The target is a bacterial four-helix bundle protein, possibly one domain of a larger chain, and the binder is a nanobody.

Target sequence: MQEERRSISSYRDLVVWNAAVDLAVNCYDITTRFPAHELYGMTSQIRRSSTSIAANIAEGHGRESTGAFIQFLRIAQGSLKELETHMVISGRVGLIGQQEMDDILMKASHIGKMLRSMTRSLQRRTS

Starting nanobody: QVQLVESGGGLVQAGGSLRLSCAASGSDISVAYWGWYRQAPGKQREVVATSLVSGSTKYADSVKGRFTISRDNDKNTVDLQMNNLKPEDTADYYCRAIVFTPSNGLQDYWGQGTQVTVSS

Backbone model:
Amino acid sequence: MQEERRSISSYRDLVVWNAAVDLAVNCYDITTRFPAHELYGMTSQIRRSSTSIAANIAEGHGRESTGAFIQFLRIAQGSLKELETHMVISGRVGLIGQQEMDDILMKASHIGKMLRSMTRSLQRRTS
Amino acid sequence: QVQLVESGGGLVQAGGSLRLSCAASGSDISVAYWGWYRQAPGKQREVVATSLVSGSTKYADSVKGRFTISRDNDKNTVDLQMNNLKPEDTADYYCRAIVFTPSNGLQDYWGQGTQVTVSS
Repeated sequence: MQEERRSISSYRDLVVWNAAVDLAVNCYDITTRFPAHELYGMTSQIRRSSTSIAANIAEGHGRESTGAFIQFLRIAQGSLKELETHMVISGRVGLIGQQEMDDILMKASHIGKMLRSMTRSLQRRTS
Repeated sequence: QVQLVESGGGLVQAGGSLRLSCAASGSDISVAYWGWYRQAPGKQREVVATSLVSGSTKYADSVKGRFTISRDNDKNTVDLQMNNLKPEDTADYYCRAIVFTPSNGLQDYWGQGTQVTVSS
């Protein structure tokens, strides 16, 4: 593992970052079918919250402080919970089907576990 | 600003192979999604193959086992290897990229297309 490789692509090597980007793409695709009147409503909210997960992981990684990284991972966890809520609501109002909702929630749950595991690992290093 | 440039199309006999390529121009970008789409005359554009940044891939049923999508994240390129081509594969082929940046989120781009003609 060389410093040059790590510094250039380090957050892009994180499994949780790649999973979060995949989730954001999935949400982008699902929301393309939403009615036009949702453009500034649920479509916007889902796309914002889903991209925020990956964005906060990357931002925290770039800070180089373990404490700052943990803080951004917690922000990413908050965005993940916001997305989950939007997905449940979208399912209940009929914007998405049950299978689509369940698939997204399963992927979100997996990302949540990775964020928690990473946070615990980082906390042990600072204690 | 991102631009997509496809290459590799052309005329080929049935049973033959072609390799399509698409390159995304731009610095400090991550292509979150690559897709190859095709549109035959008089038909709607359909998805052929997709690749997510994690390495997940999907294929249309009509091309499974014959087409392979592969990506190179360092060069920001995607290829579509098309084997055992059939006349039904004749279409304009388009690459699509959804590019992620932490500051701007996801942005969607399309190439201009490349023609593939499969003669019997």

The site lies on the target's helices and includes Arg12, Trp17, Val21, Asp22, Val25, Tyr28, Asp29 and Ala55. Numbering runs sequentially along each chain, not by an antibody scheme, and residues belong to the binder unless marked as the target's. All structures and outcomes here are computed from models of the interface, not measured. Each mutant is built on, and compared with, the best design so far, called the current lead.

What does V53A/P102L do? Val53 in CDR2 rests against target Asn18 and Val21, while Pro102 in CDR3 meets target Ala55.

Prediction: The mutant should bind more tightly and becomes the current lead. Ala53 keeps the Val21 contact and a backbone hydrogen bond to target Asp22, and Leu102 still meets Ala55. The contacts do not explain the gain.

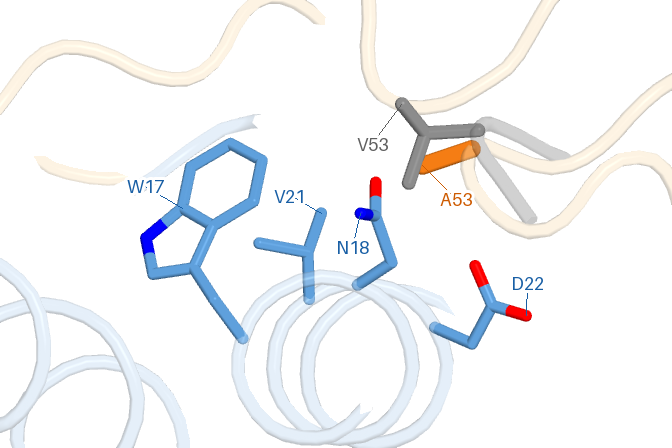
V53A near target Asn18, Val21 and Asp22, with the old side chain gray, the new one orange and target residues blue. Here and below, any dashes link polar atoms that lie close in one sampled model; the discussion ignores those that don't recur across predictions.

How does D28F/R96L/L102D fare? Asp28 in CDR1 grazes target Arg12, Arg96 in CDR3 brushes target Tyr28 and Asp29, and Leu102 lies against target Ala55.

Prediction: Modelled binding is far weaker, with no reliable pose. Placing a charge beside nonpolar Ala55 or removing one near Asp29 could be responsible.

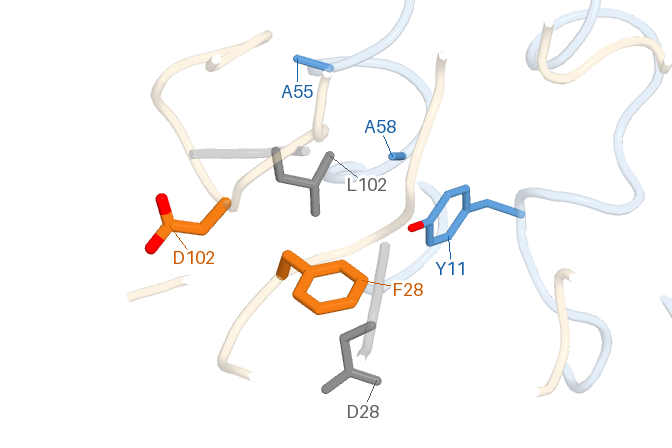
L102D and D28F with target Tyr11, Ala55 and Ala58.

What about S30H/Y33F/S54K? Ser30 skims target Arg12 and Trp17, Tyr33 covers target Val25, and Ser54 hydrogen-bonds to target Asp22 through backbone and side chain.

Prediction: These mutations are expected to impair binding. His30 reaches Trp17 and Phe33 stays on Val25, but positions 53 and 54 lose their hydrogen bonds to Asp22. Despite its complementary charge, lysine seems a poor substitute for the compact serine.

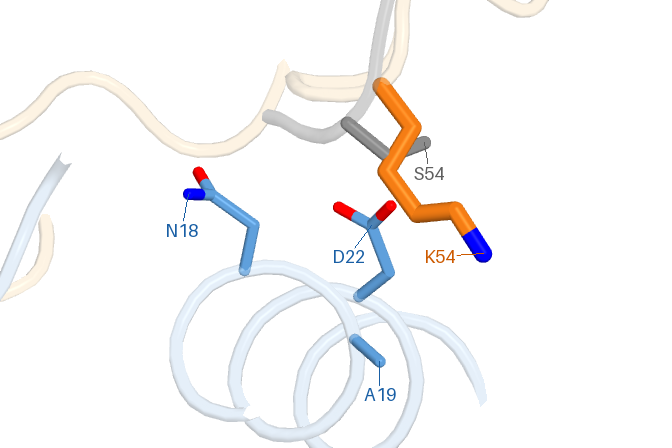
S54K beside target Asn18 and Asp22.

What follows from R96K/D108S? Arg96 lightly touches target Tyr28 and Asp29, while Asp108 in CDR3 lies against that tyrosine and hydrogen-bonds to it.

Prediction: Computed binding drops sharply. Lys96 has no stable contact and Ser108 only grazes Tyr28, suggesting that the shorter side chains leave this edge unsupported.

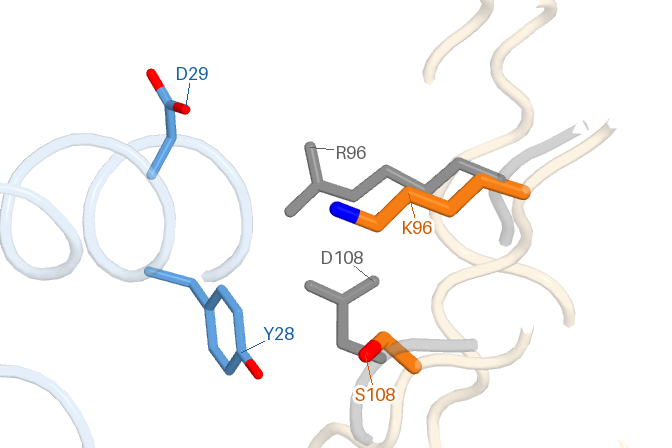
D108S and R96K near target Tyr28 and Asp29.

What happens with Y33N/F100L/L106K? Tyr33 covers target Val25. In CDR3, Phe100 contacts target Trp17, Ala54 and Ala55, and Leu106 contacts target Ala24, Val25, Tyr28 and Thr51.

Prediction: The mutant is predicted to bind much more weakly and finds no dependable pose. Losing two aromatic rings and putting a charge on a largely nonpolar patch probably undermines the central packing.

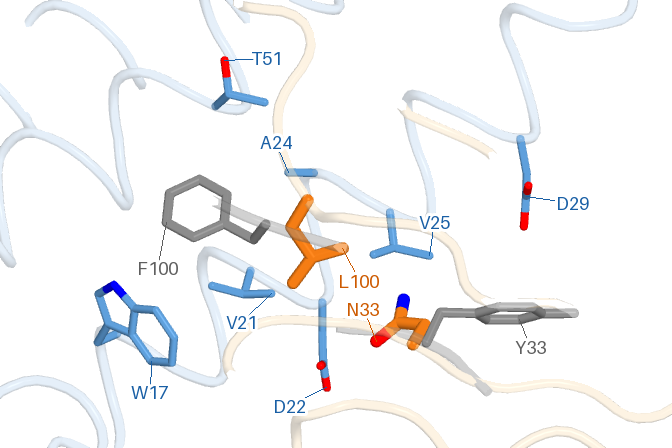
F100L and Y33N, overlaid on the current lead's pose, with target Trp17, Val21 and Val25.

How does S54N/L102K compare? Ser54 hydrogen-bonds to target Asp22, and Leu102 sits against target Ala55.

Prediction: Binding is expected to suffer greatly, and the pose is uncertain. Asparagine may not reproduce serine's bonding geometry, and lysine may be ill suited to the nonpolar contact.

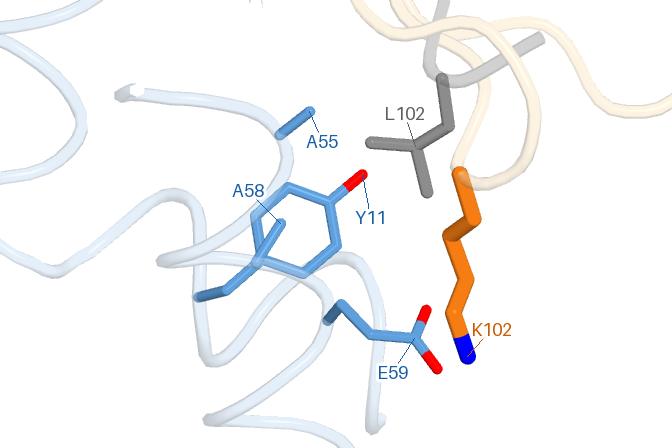
L102K near target Ala55, Ala58 and Glu59.

And I98S/L102P? Ile98 in CDR3 leans on target Tyr28, and Leu102 on target Ala55.

Prediction: The model gives far weaker binding and no trustworthy pose. The starting design docks with Pro102, so the loss of Ile98's hydrophobic bulk is the likelier cause.

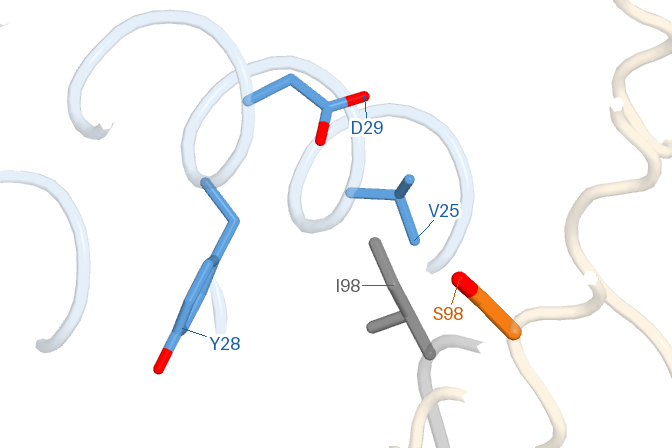
I98S beside target Val25, Tyr28 and Asp29.

What comes of S30G/A32V in CDR1? Ser30 skims target Arg12 and Trp17, and Ala32 just reaches target Val21 and Val25.

Prediction: The pair is predicted to improve binding, making this the current lead. Val32 settles against Trp17 and Val21, plausibly filling space that alanine leaves open, while Gly30 grazes Arg12. Elsewhere, Ile98 moves from target Tyr28 to Val25, Leu52 leaves Val25, and Ala53 trades Val21 for target Asn18.

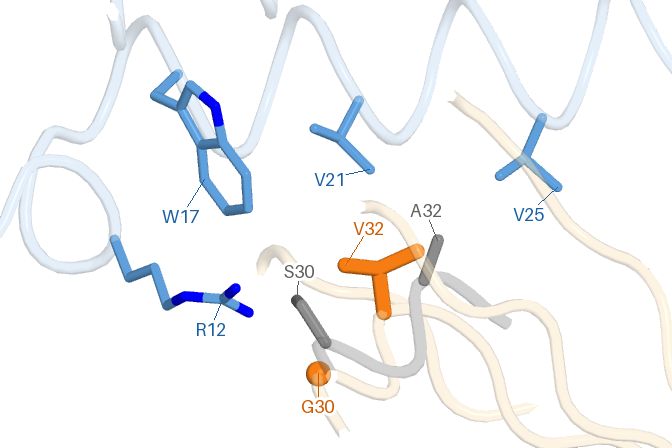
A32V and S30G with target Arg12, Trp17, Val21 and Val25.

What does V31A/L52W/V99I change? Leu52 in CDR2 touches target Asp22, whereas Val31 and Val99 make no lasting contact.

Prediction: This mutant is expected to bind more tightly and takes over as the current lead. Trp52 spans target Asp22, Val25 and Asn26. Its broad ring is the likely contributor, since Ala31 and Ile99 also lack stable contacts.

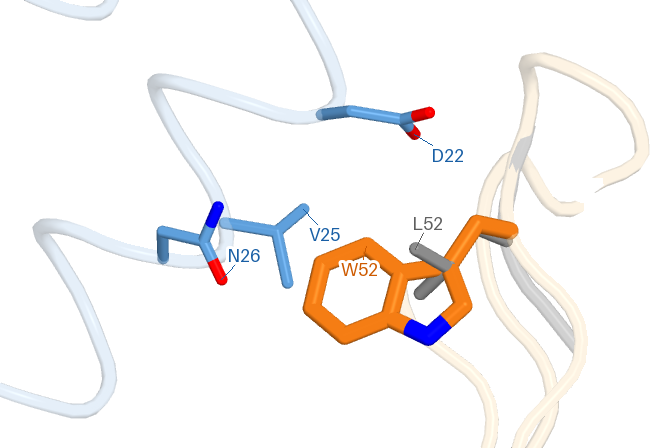
L52W against target Asp22, Val25 and Asn26.

How does V32E/L102M perform? Val32 contacts target Trp17 and Val21, and Leu102 contacts target Ala55.

Prediction: Modelled binding is much weaker, and the pose shifts. Glu32 forms a salt bridge with target Arg12 but leaves Trp17, while Met102 moves to target Tyr11 and Ala58. The new charge pair apparently cannot offset the disturbed packing.

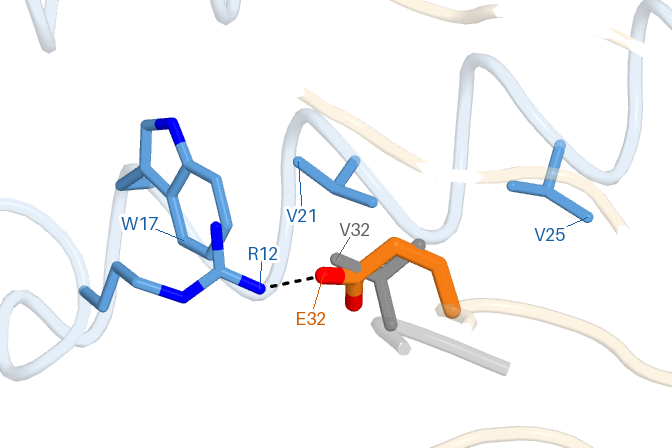
V32E among target Arg12, Trp17 and Val21.

What about W52S/D108A? Trp52 spans target Asp22, Val25 and Asn26, and Asp108 rests on target Tyr28.

Prediction: These mutations are computed to impair binding severely. Ser52 hydrogen-bonds to Asp22 but leaves Val25 and Asn26, and Ala108 loses Tyr28. The added bond probably cannot repay so much lost surface.

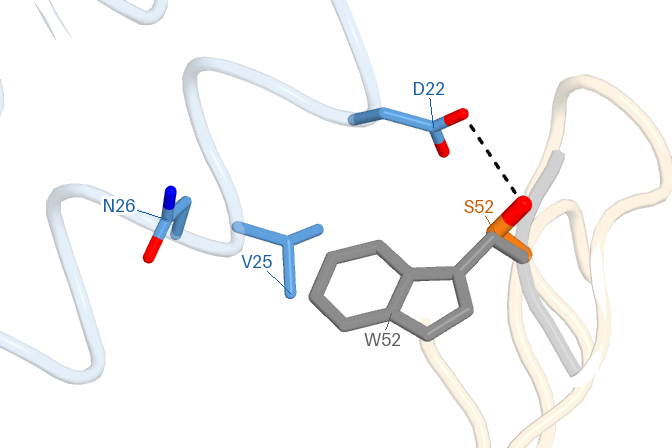
W52S near target Asp22, Val25 and Asn26.

What is the effect of S27V/L102S? Ser27 in CDR1 has no stable contact, and Leu102 meets target Ala55.

Prediction: Predicted binding is about the same, so the current lead stays. Val27 remains out of contact and Ser102 only brushes Ala55, suggesting that leucine's packing there is dispensable.

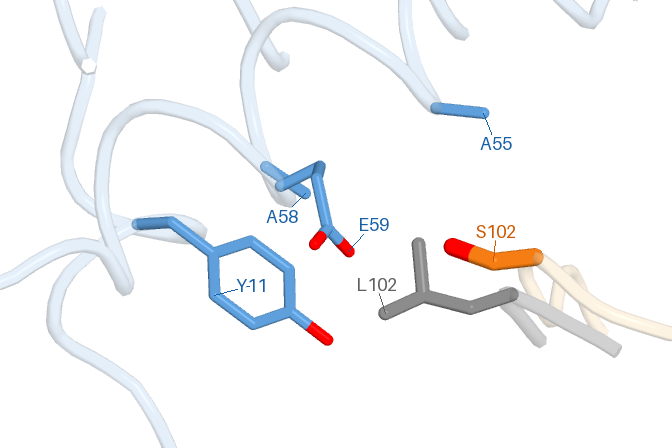
L102S near target Tyr11, Ala55 and Ala58.

How does S27Y/W52N/D108F fare? Ser27 makes no lasting contact, Trp52 covers target Asp22, Val25 and Asn26, and Asp108 touches target Tyr28.

Prediction: The mutant is expected to bind more weakly. Tyr27 finds no partner and Phe108 keeps Tyr28, but Asn52 reaches only Asp22. Reduced coverage at position 52 is a plausible cause.

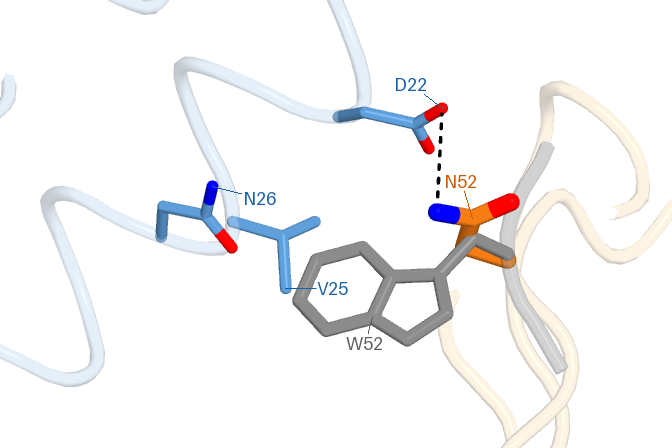
W52N with target Asp22, Val25 and Asn26.

What if W52L/A53V restores the starting CDR2? Trp52 spans target Asp22, Val25 and Asn26, while Ala53 touches target Asn18 and bonds through its backbone to Asp22.

Prediction: Computed binding falls steeply. Leu52 misses Asn26, and although Val53 adds target Val21, positions 53 and 54 lose their backbone bonds to Asp22. This arrangement may seat the loop less well.

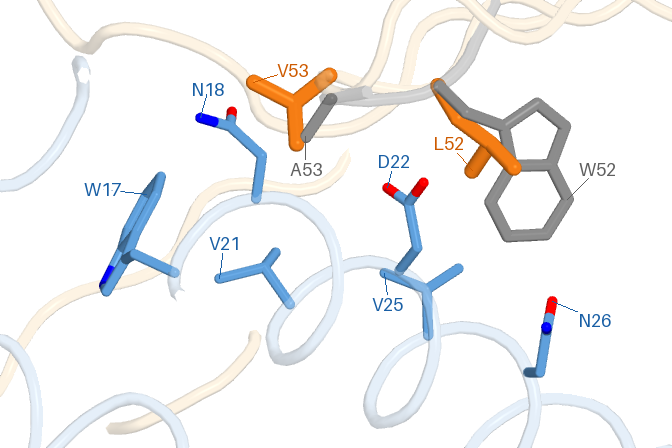
A53V and W52L along target Asn18, Val21, Asp22 and Asn26.

What does I98Y/F100W/D108E do? Ile98 touches target Val25, and Asp108 target Tyr28. Phe100 contacts target Trp17, Ala54 and Ala55, with a backbone bond to target Arg12.

Prediction: Modelled binding is essentially unchanged, and the current lead is kept. Tyr98 adds Tyr28 and Trp100 adds target Tyr11 and Thr51, while Glu108 loses contact. Larger rings seem to fit, though gains and losses may cancel.

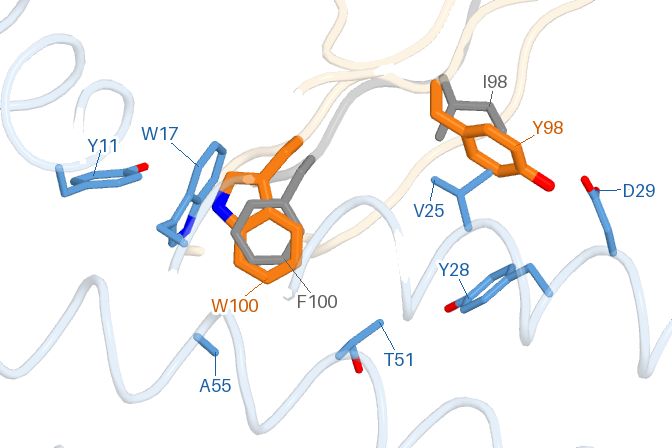
F100W and I98Y with target Tyr11, Trp17, Val25 and Tyr28.

What happens with V32E/F100Y? Val32 lies against target Trp17 and Val21, and Phe100 against target Trp17, Ala54 and Ala55.

Prediction: Binding is predicted to be far weaker, without a reliable pose. Both mutations bring polar groups to a hydrophobic patch. Glu32 is suspect after its earlier showing, but tyrosine's share is unknown.

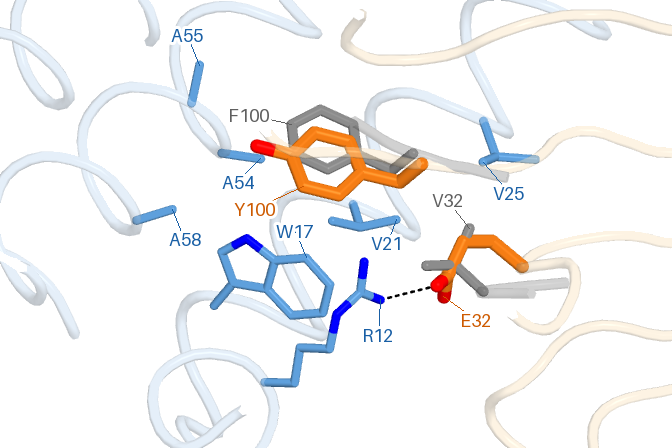
F100Y and V32E around target Trp17, Val21 and Ala55.

How does D28I/R96P/I98G compare? Asp28 has no stable contact, Arg96 now forms a salt bridge with target Asp29, and Ile98 rests on target Val25.

Prediction: The mutant is expected to bind much more weakly, and its pose is unresolved. It gives up a charge pair and a hydrophobic side chain, and proline and glycine may also distort the base of CDR3.

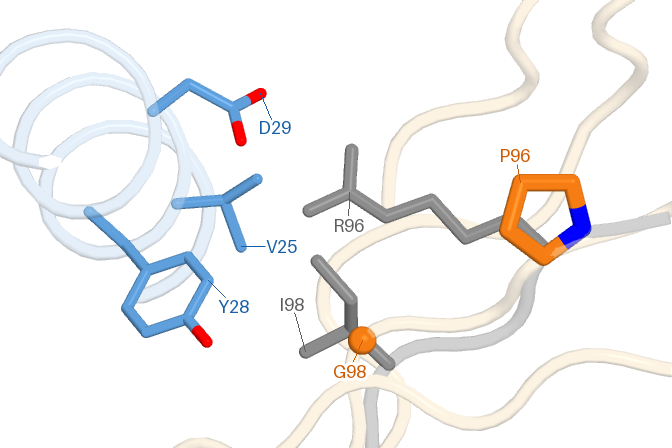
R96P and I98G, overlaid on the current lead's pose, with target Val25, Tyr28 and Asp29.

The best design overall carries S30G/V31A/A32V/L52W/V53A/V99I/P102L. Its interface is confidently modelled, and it is predicted to bind far more tightly than the starting nanobody.

Final sequence: QVQLVESGGGLVQAGGSLRLSCAASGSDIGAVYWGWYRQAPGKQREVVATSWASGSTKYADSVKGRFTISRDNDKNTVDLQMNNLKPEDTADYYCRAIIFTLSNGLQDYWGQGTQVTVSS

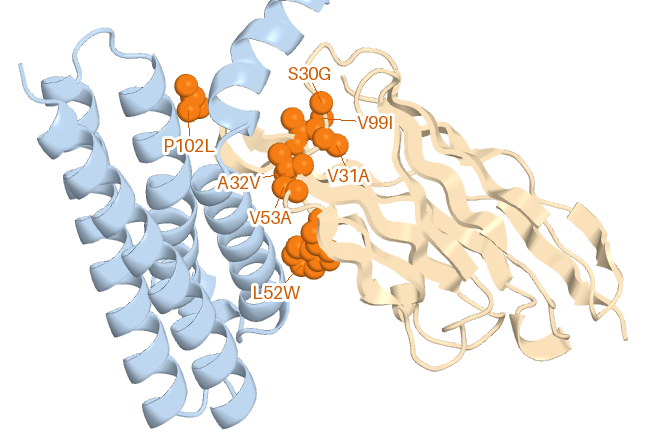
The final complex, with the target pale blue, the binder pale orange and side chains that differ from the start as orange spheres.

Because the mutations come in groups, the lessons for single positions are inferences. The predictions favor hydrophobic coverage of this site: Val32 against target Trp17 and Val21, phenylalanine or tryptophan at 100 over target Trp17 and Ala55, and Tyr33, Leu106 and a bulky residue at 98 around target Val25. In CDR2 they favor a broad Trp52 followed by small Ala53 and Ser54, which hydrogen-bond to target Asp22. They also favor keeping Arg96 opposite target Asp29 and Asp108 by target Tyr28, although Glu108 is tolerated alongside larger rings at 98 and 100.

Positions 27 and 102 appear to allow some variation. The predictions argue against charges at 32, 102 or 106, against shrinking 52 or 98, and against trading established packing for a lone hydrogen bond or salt bridge.